Client: What surface of the target does this binder cover?

Consultant: The target is the Streptomycetaceae proteinase inhibitor I36 SMPI. The binder, a nanobody, covers a patch of strands and neighbouring loops rich in aromatic rings and prolines. The structures and binding effects here are all model predictions, and experiments might show otherwise.

Client: These are the sequences, numbered sequentially along each chain rather than by an antibody scheme.

Target: MRRRIVCALALTTSLLSAMASPGAFAGEATAASCVPGQVCFWAAPGFTGTPAATFELATTNANECVSLPDGVDALSFANRMDRYVTMYQSRECATEGDFSTYPGQGVFVPKVPYVVRAFQIWEKP

Starting nanobody: QVQLVESGGGLVQPGRSLRLSCAASGYTFDYNLMAWYRQAPGKQRELVASIAPGYPPDYADSVKGRFTISRDNGKNTVYLQMNSLKPEDTAVYYCNVNMNGYWGQGTQVTVSS

Predicted structure:
Amino acid sequence: MRRRIVCALALTTSLLSAMASPGAFAGEATAASCVPGQVCFWAAPGFTGTPAATFELATTNANECVSLPDGVDALSFANRMDRYVTMYQSRECATEGDFSTYPGQGVFVPKVPYVVRAFQIWEKP
Amino acid sequence: QVQLVESGGGLVQPGRSLRLSCAASGYTFDYNLMAWYRQAPGKQRELVASIAPGYPPDYADSVKGRFTISRDNGKNTVYLQMNSLKPEDTAVYYCNVNMNGYWGQGTQVTVSS
């Protein structure tokens, strides 16, 4: 009876000890359909499939609530606009619900802390 | 409801340092952007520094290299270390969560010889 040789595979687990930033490294690699000048929303975590909604900087008014289309509840998003963006749980951008503001430097959020239903971009200072 | 309490302001001579603190409640710091703004008499409130989880801090050009924003999520607190203070830094300093329209009383910083 031959003994089973347990080959210990060399641990090539390069688990990137990337800081637990909210998906910045992994999300950037998988959200390629969101190009510079856009903010993009997916109905599933992890930027799955094509974006359920995409907005262009050139046609988005700053300081104004933008509701996602009816029936779109975003679970991941990418901000490729050169603007701060606030992401709201409320479709009306109400601050009684959850909201968070993100910088405009290629922010990729593969799992939102709450469902996103609207956003607002801010003018440059 | 968000409650923001700024502290650490005062009267100091040019070239000296101050450290501002802001304690926040009603928000989870772990995924929220924190910012410092300032408003000098007769001027509009301006962004001084911001820090979002997982992203580099951002600074106004006028304070780069002199000011450092940091956060301690365990204490729900954001800090502004202000070095090499100039008279132009004289203002009321406010902390803010997510750039919303809710503001506290702020803390006065006066830089004068």

The starting design is the first parent, and a superior variant replaces it. What comes of Y31W with D58N?

Consultant: Computed binding stays about level, so the parent stays. In CDR1, tryptophan keeps the tyrosine's packing on target P113 and adds a backbone hydrogen bond to target S100. In CDR2, asparagine loses the aspartate's hydrogen bond to target Y84. Binder Y37 and M99 pick up target P125, while binder A52 lets go of target P103. Gains and losses may cancel.

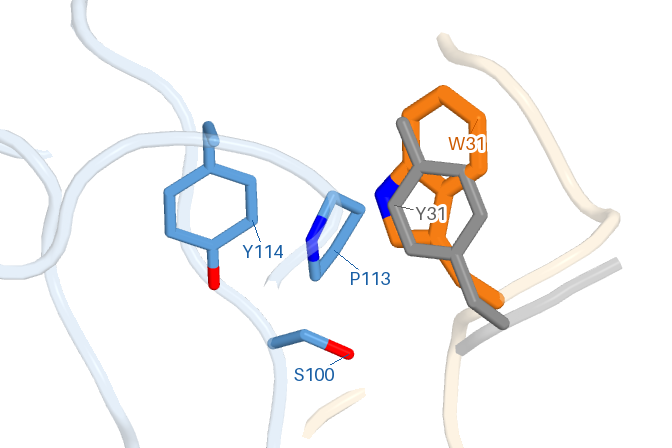
Y31W is shown by target S100, P113 and Y114, with the old side chain gray, the new one orange and target residues blue. In every panel, a dashed line is a polar contact in that particular model; only those that persist from model to model count as bonds in the text.

Client: What about Y27N with A52S?

Consultant: The predicted effect is neutral, and neither is kept. Y27 in CDR1 only grazes target F99, and asparagine makes no lasting contact. In CDR2, serine rests on target P103 as alanine does, so little changes at the interface.

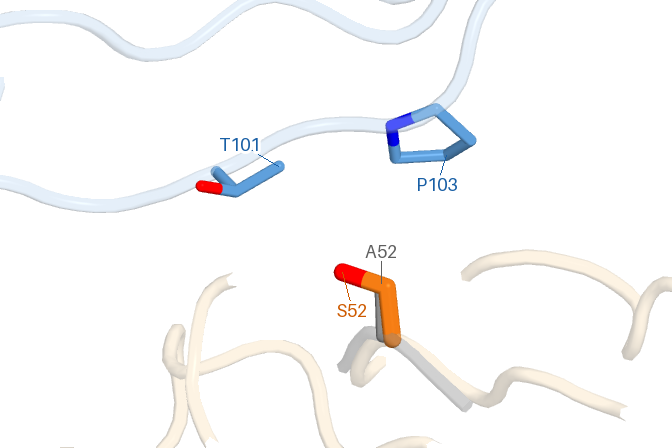
A52S is shown beside target T101 and P103.

Client: And Y31F with L33A, both in CDR1?

Consultant: This is expected to be a much weaker binder, with no reliable placement on the target. In the parent, Y31 lies against target P113, and L33 against target Y84 and T101. Alanine probably leaves a gap where leucine fits, though the loss of Y31's hydroxyl may contribute.

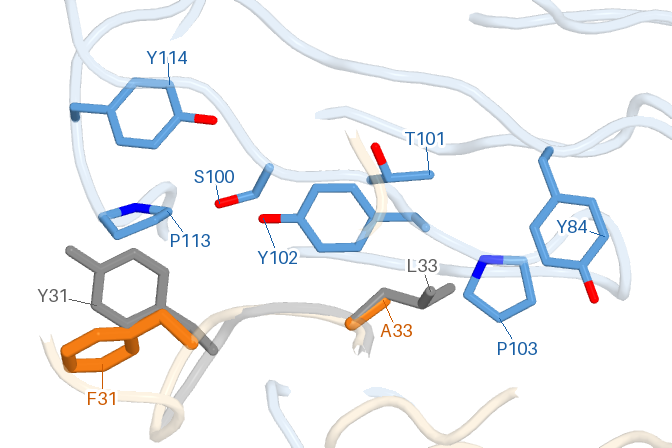
L33A and Y31F are laid onto the parent's pose near target Y84, T101 and P113.

Client: How does the trial with N98Y and M99Y in CDR3 go?

Consultant: Computed binding drops sharply, and the binder's position becomes uncertain. Binder N98 lies along target F99, S100 and T101 and hydrogen-bonds to the backbone there, while binder M99 packs against target Y84 and T101. An asparagine amide suits an exposed backbone, and two bulky rings may disrupt that close fit.

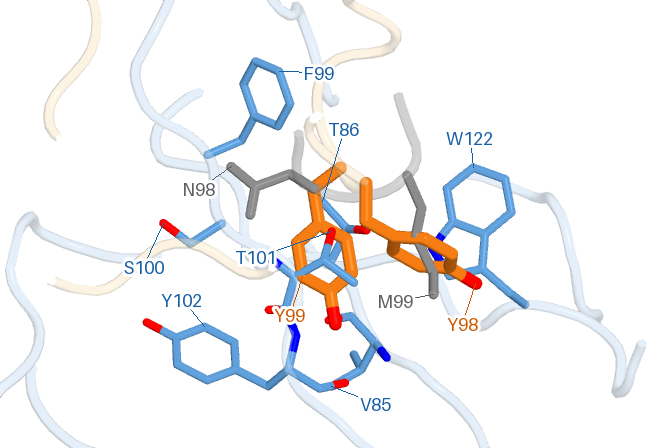
N98Y and M99Y are laid onto the parent's pose near target F99, S100, T101 and W122.

Client: What do Y55F and M99T do together?

Consultant: The variant is far inferior by the score and has no dependable binding mode. Y55 in CDR2 normally covers target P103 and V107, and phenylalanine keeps the ring but drops the hydroxyl. Threonine may be too short to replace methionine against target Y84 and T101. Either could be responsible.

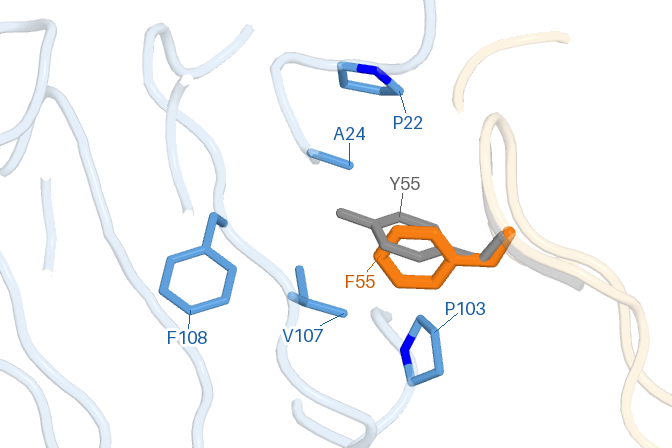
Y55F is laid onto the parent's pose near target P103, V107 and F108.

Client: Suppose CDR2 takes S50M and Y55L.

Consultant: The predicted effect is strongly negative, and no trustworthy complex emerges. Binder S50 sits against target Y84 and hydrogen-bonds to it, which the larger, nonpolar methionine is poorly suited to do. Leucine also removes the flat ring from target P103 and V107.

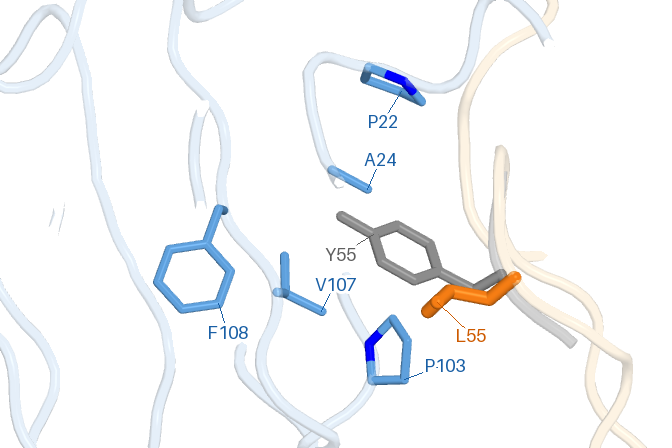
Y55L is laid onto the parent's pose near target P103, V107 and F108.

Client: What happens with Y27R, Y31P, L33Y and G54N?

Consultant: Computed binding goes far down, with no settled position for the binder. Y27 and G54 have little or no target contact in the parent. Proline removes the ring on target P113 and constrains CDR1, and tyrosine at 33 may crowd target Y84 and T101. With so many mutations, the cause stays open.

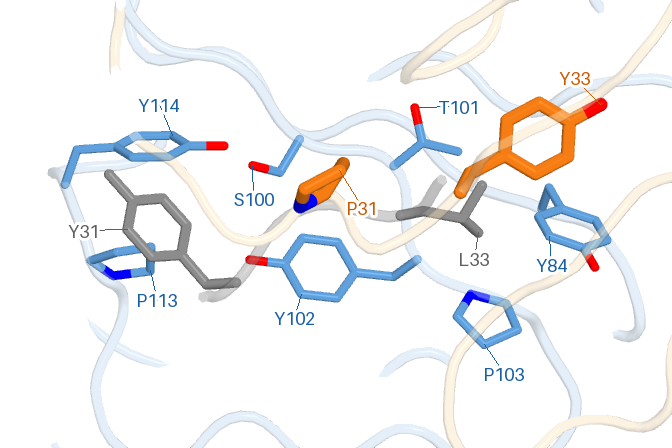
L33Y and Y31P are shown near target Y84, T101 and P113.

Client: And Y31F with Y55F?

Consultant: It is expected to be a weaker binder, by less than the preceding variant, though its placement is still doubtful. Each mutation removes only a hydroxyl, from the rings on target P113 and on target P103 and V107. Neither hydroxyl shows a hydrogen bond to the target in the parent, so the contacts don't explain this.

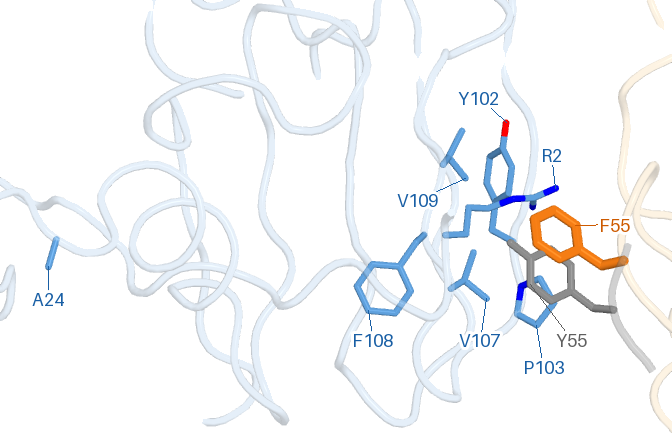
Y55F is shown near target Y102, P103 and V107.

Client: How do G54I and Y55Q fare?

Consultant: By the score they are far inferior, and the complex is poorly defined. Glutamine offers target P103 and V107 a polar amide in place of a ring. Binder G54 has no regular contact, but glycine permits backbone angles that isoleucine resists, so the shape of CDR2 could also suffer.

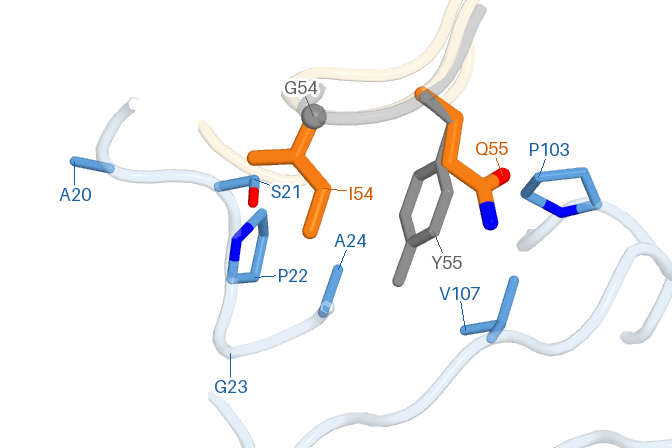
Y55Q and G54I are laid onto the parent's pose near target P22, P103 and V107.

Client: What if Y55Q comes with L33I?

Consultant: Computed binding falls steeply, again without a reliable arrangement. The ring on target P103 and V107 is gone, and isoleucine branches closer to the backbone than leucine, which may alter the fit against target Y84 and T101. Since Y55Q is present, this says little about isoleucine alone.

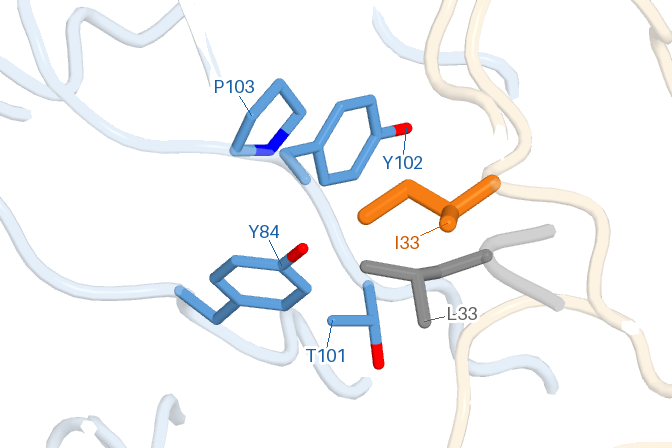
L33I is shown near target Y84, T101 and P103.

Client: What is the result of D58S with M99E?

Consultant: A much weaker binder is expected, and its position is unresolved. Serine may not reach target Y84 to make the aspartate's hydrogen bond. Trial 1 loses that bond with little net change, so I suspect glutamate more: it puts a charge where methionine packs against target Y84 and T101.

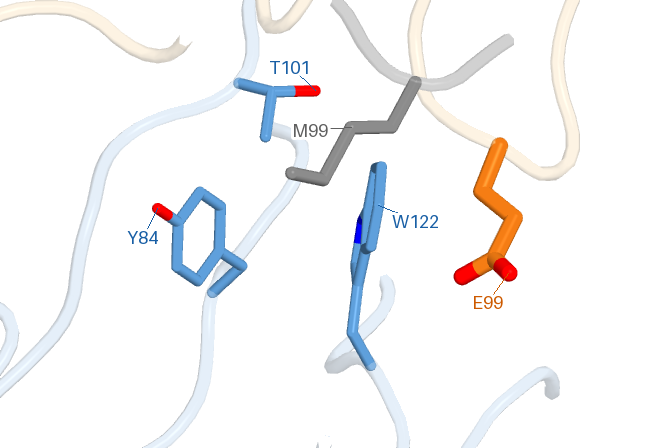
M99E is shown near target Y84, T101 and W122.

Client: And N32S with L33Y in CDR1?

Consultant: The predicted effect is heavily negative, with no convincing placement. Binder N32 hydrogen-bonds to target S100, which a shorter serine may miss. Tyrosine again puts a large ring in leucine's space against target Y84 and T101.

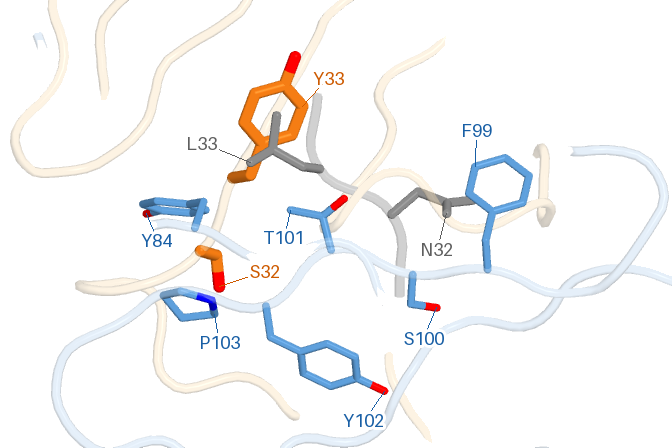
L33Y and N32S are shown near target Y84, S100 and T101.

Client: Where does L33F with G54D come out?

Consultant: Far below the parent by the score, and the binding mode is uncertain. Phenylalanine is hydrophobic like leucine, so shape may be the difficulty beside target Y84 and T101. But aspartate also replaces the flexible, noncontacting glycine in CDR2, and the effects cannot be separated.

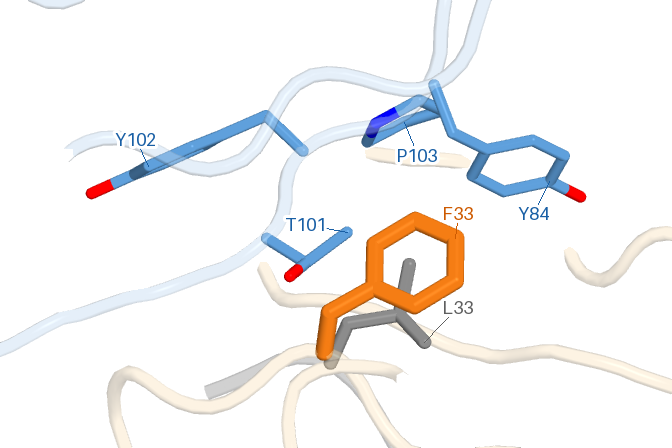
L33F is laid onto the parent's pose near target Y84, T101 and P103.

Client: What about Y31S with N32K?

Consultant: Computed binding goes up, and this becomes the parent. Lysine keeps the asparagine's hydrogen bond to target S100, adds one to the backbone of target F99 and forms a salt bridge with target D98. Serine gives up the packing on target P113 and only brushes target S100. The long, positive lysine plausibly supplies the gain, although it is not tried alone.

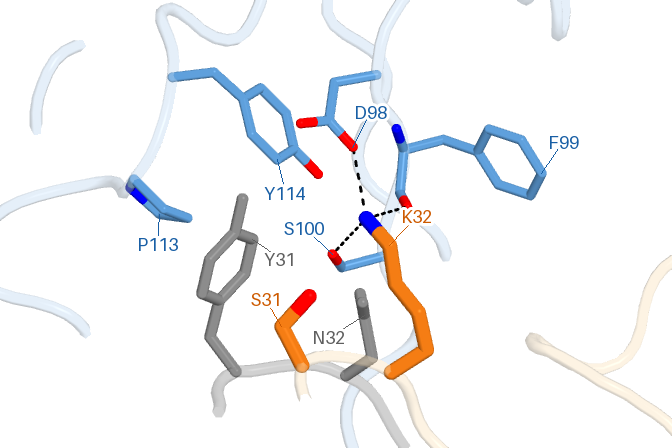
N32K and Y31S are shown near target D98, F99, S100 and P113.

Client: On that parent, what do A52L and N100I do?

Consultant: The variant is expected to be a stronger binder, and both mutations carry forward. In CDR2, A52 now scarcely meets target P103, whereas leucine packs against target Y102. In CDR3, N100 has no persistent contact in this parent, whereas isoleucine settles against target T86, Y88 and W122. Both bring nonpolar side chains to aromatic surfaces, so either or both may help.

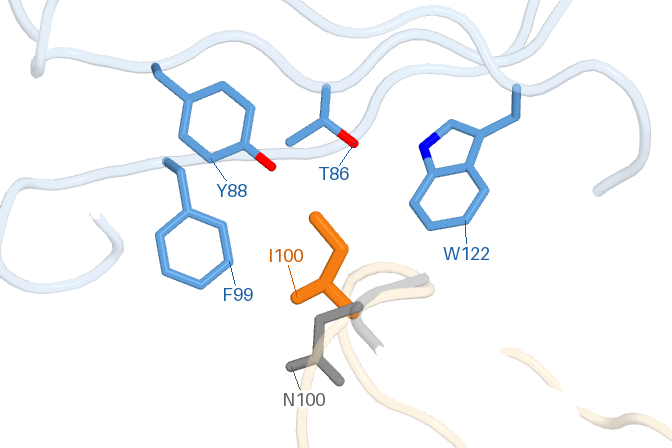
N100I is shown against target T86, Y88, F99 and W122.

Client: How does D30S with M99F turn out?

Consultant: The predicted effect is strongly negative, so the parent stays. Position 30 in CDR1 has no stable contact either way, and phenylalanine meets the same target residues as methionine does in this parent: Y84, T101, W122 and P125. Elsewhere, binder K32 loses its hydrogen bond to target S100, binder S50 loses its own to target Y84, and framework L47 leaves that ring. New contacts, from binder K32 to target F99 and binder Y102 to target T95, apparently don't compensate.

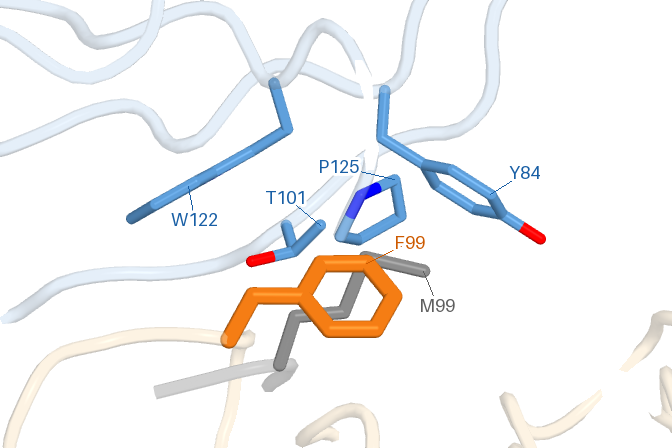
M99F is shown against target Y84, T101, W122 and P125.

Client: And D30S, K32H, P53T and M99F together?

Consultant: This variant is superior by the score and becomes the parent. Histidine keeps the hydrogen bond to target S100 but gives up lysine's salt bridge and backbone bond. Positions 30 and 53 stay off the target, and phenylalanine keeps methionine's partners. Binder L47 loses target P125, and binder N98 its bond to the backbone of target F99, so the contacts don't explain the gain. Only K32H and P53T distinguish this from the previous trial, so one or both make the difference, perhaps by letting the loops accommodate the new ring.

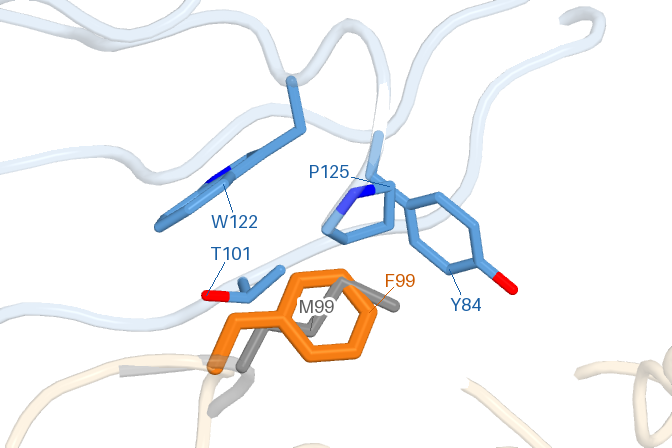
M99F in this variant is shown among target Y84, T101, W122 and P125.

Client: Which design is best overall?

Consultant: That one, carrying D30S, Y31S, N32H, A52L, P53T, M99F and N100I. It is expected to be a much stronger binder than the starting design, and its interface is modelled with confidence.

Final nanobody: QVQLVESGGGLVQPGRSLRLSCAASGYTFSSHLMAWYRQAPGKQRELVASILTGYPPDYADSVKGRFTISRDNGKNTVYLQMNSLKPEDTAVYYCNVNFIGYWGQGTQVTVSS

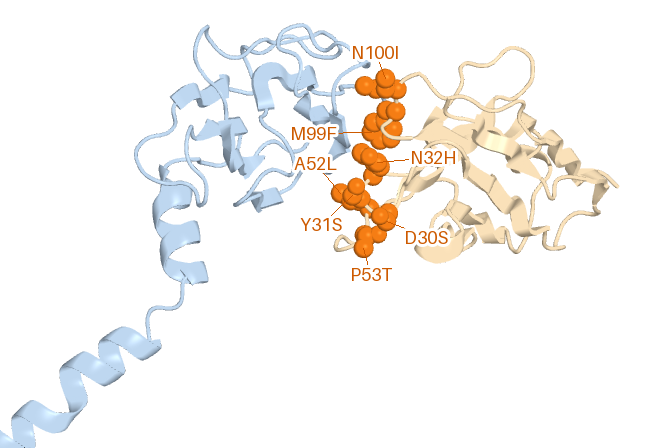
The whole final complex is shown with the target pale blue, the binder pale orange and side chains that differ from the start as orange spheres.

Client: So what does this target want from a binder?

Consultant: The predictions favor nonpolar packing around target Y84 and T101, supported by hydrogen bonds. Binder L33 and F99 cover those residues, framework L47 rests on Y84, and binder S50 and D58 hydrogen-bond to it. Methionine also serves at 99, and phenylalanine comes out ahead only alongside K32H and P53T. Binder N98 bonds to the backbone of target T101, and position 32 suits a polar side chain that reaches target S100, such as histidine or lysine.

Around that centre, they favor isoleucine at binder 100 against target T86, Y88, F99 and W122, leucine at binder 52 against target Y102, and tyrosine at binder 55 over target P103 and V107. Binder 31 can do without its ring.

They argue against replacing binder L33, G54 or Y55, putting bulky residues at 50 or 98, or using threonine, glutamate or tyrosine at 99. Each of those mutations comes with others, so these cautions rest on combinations.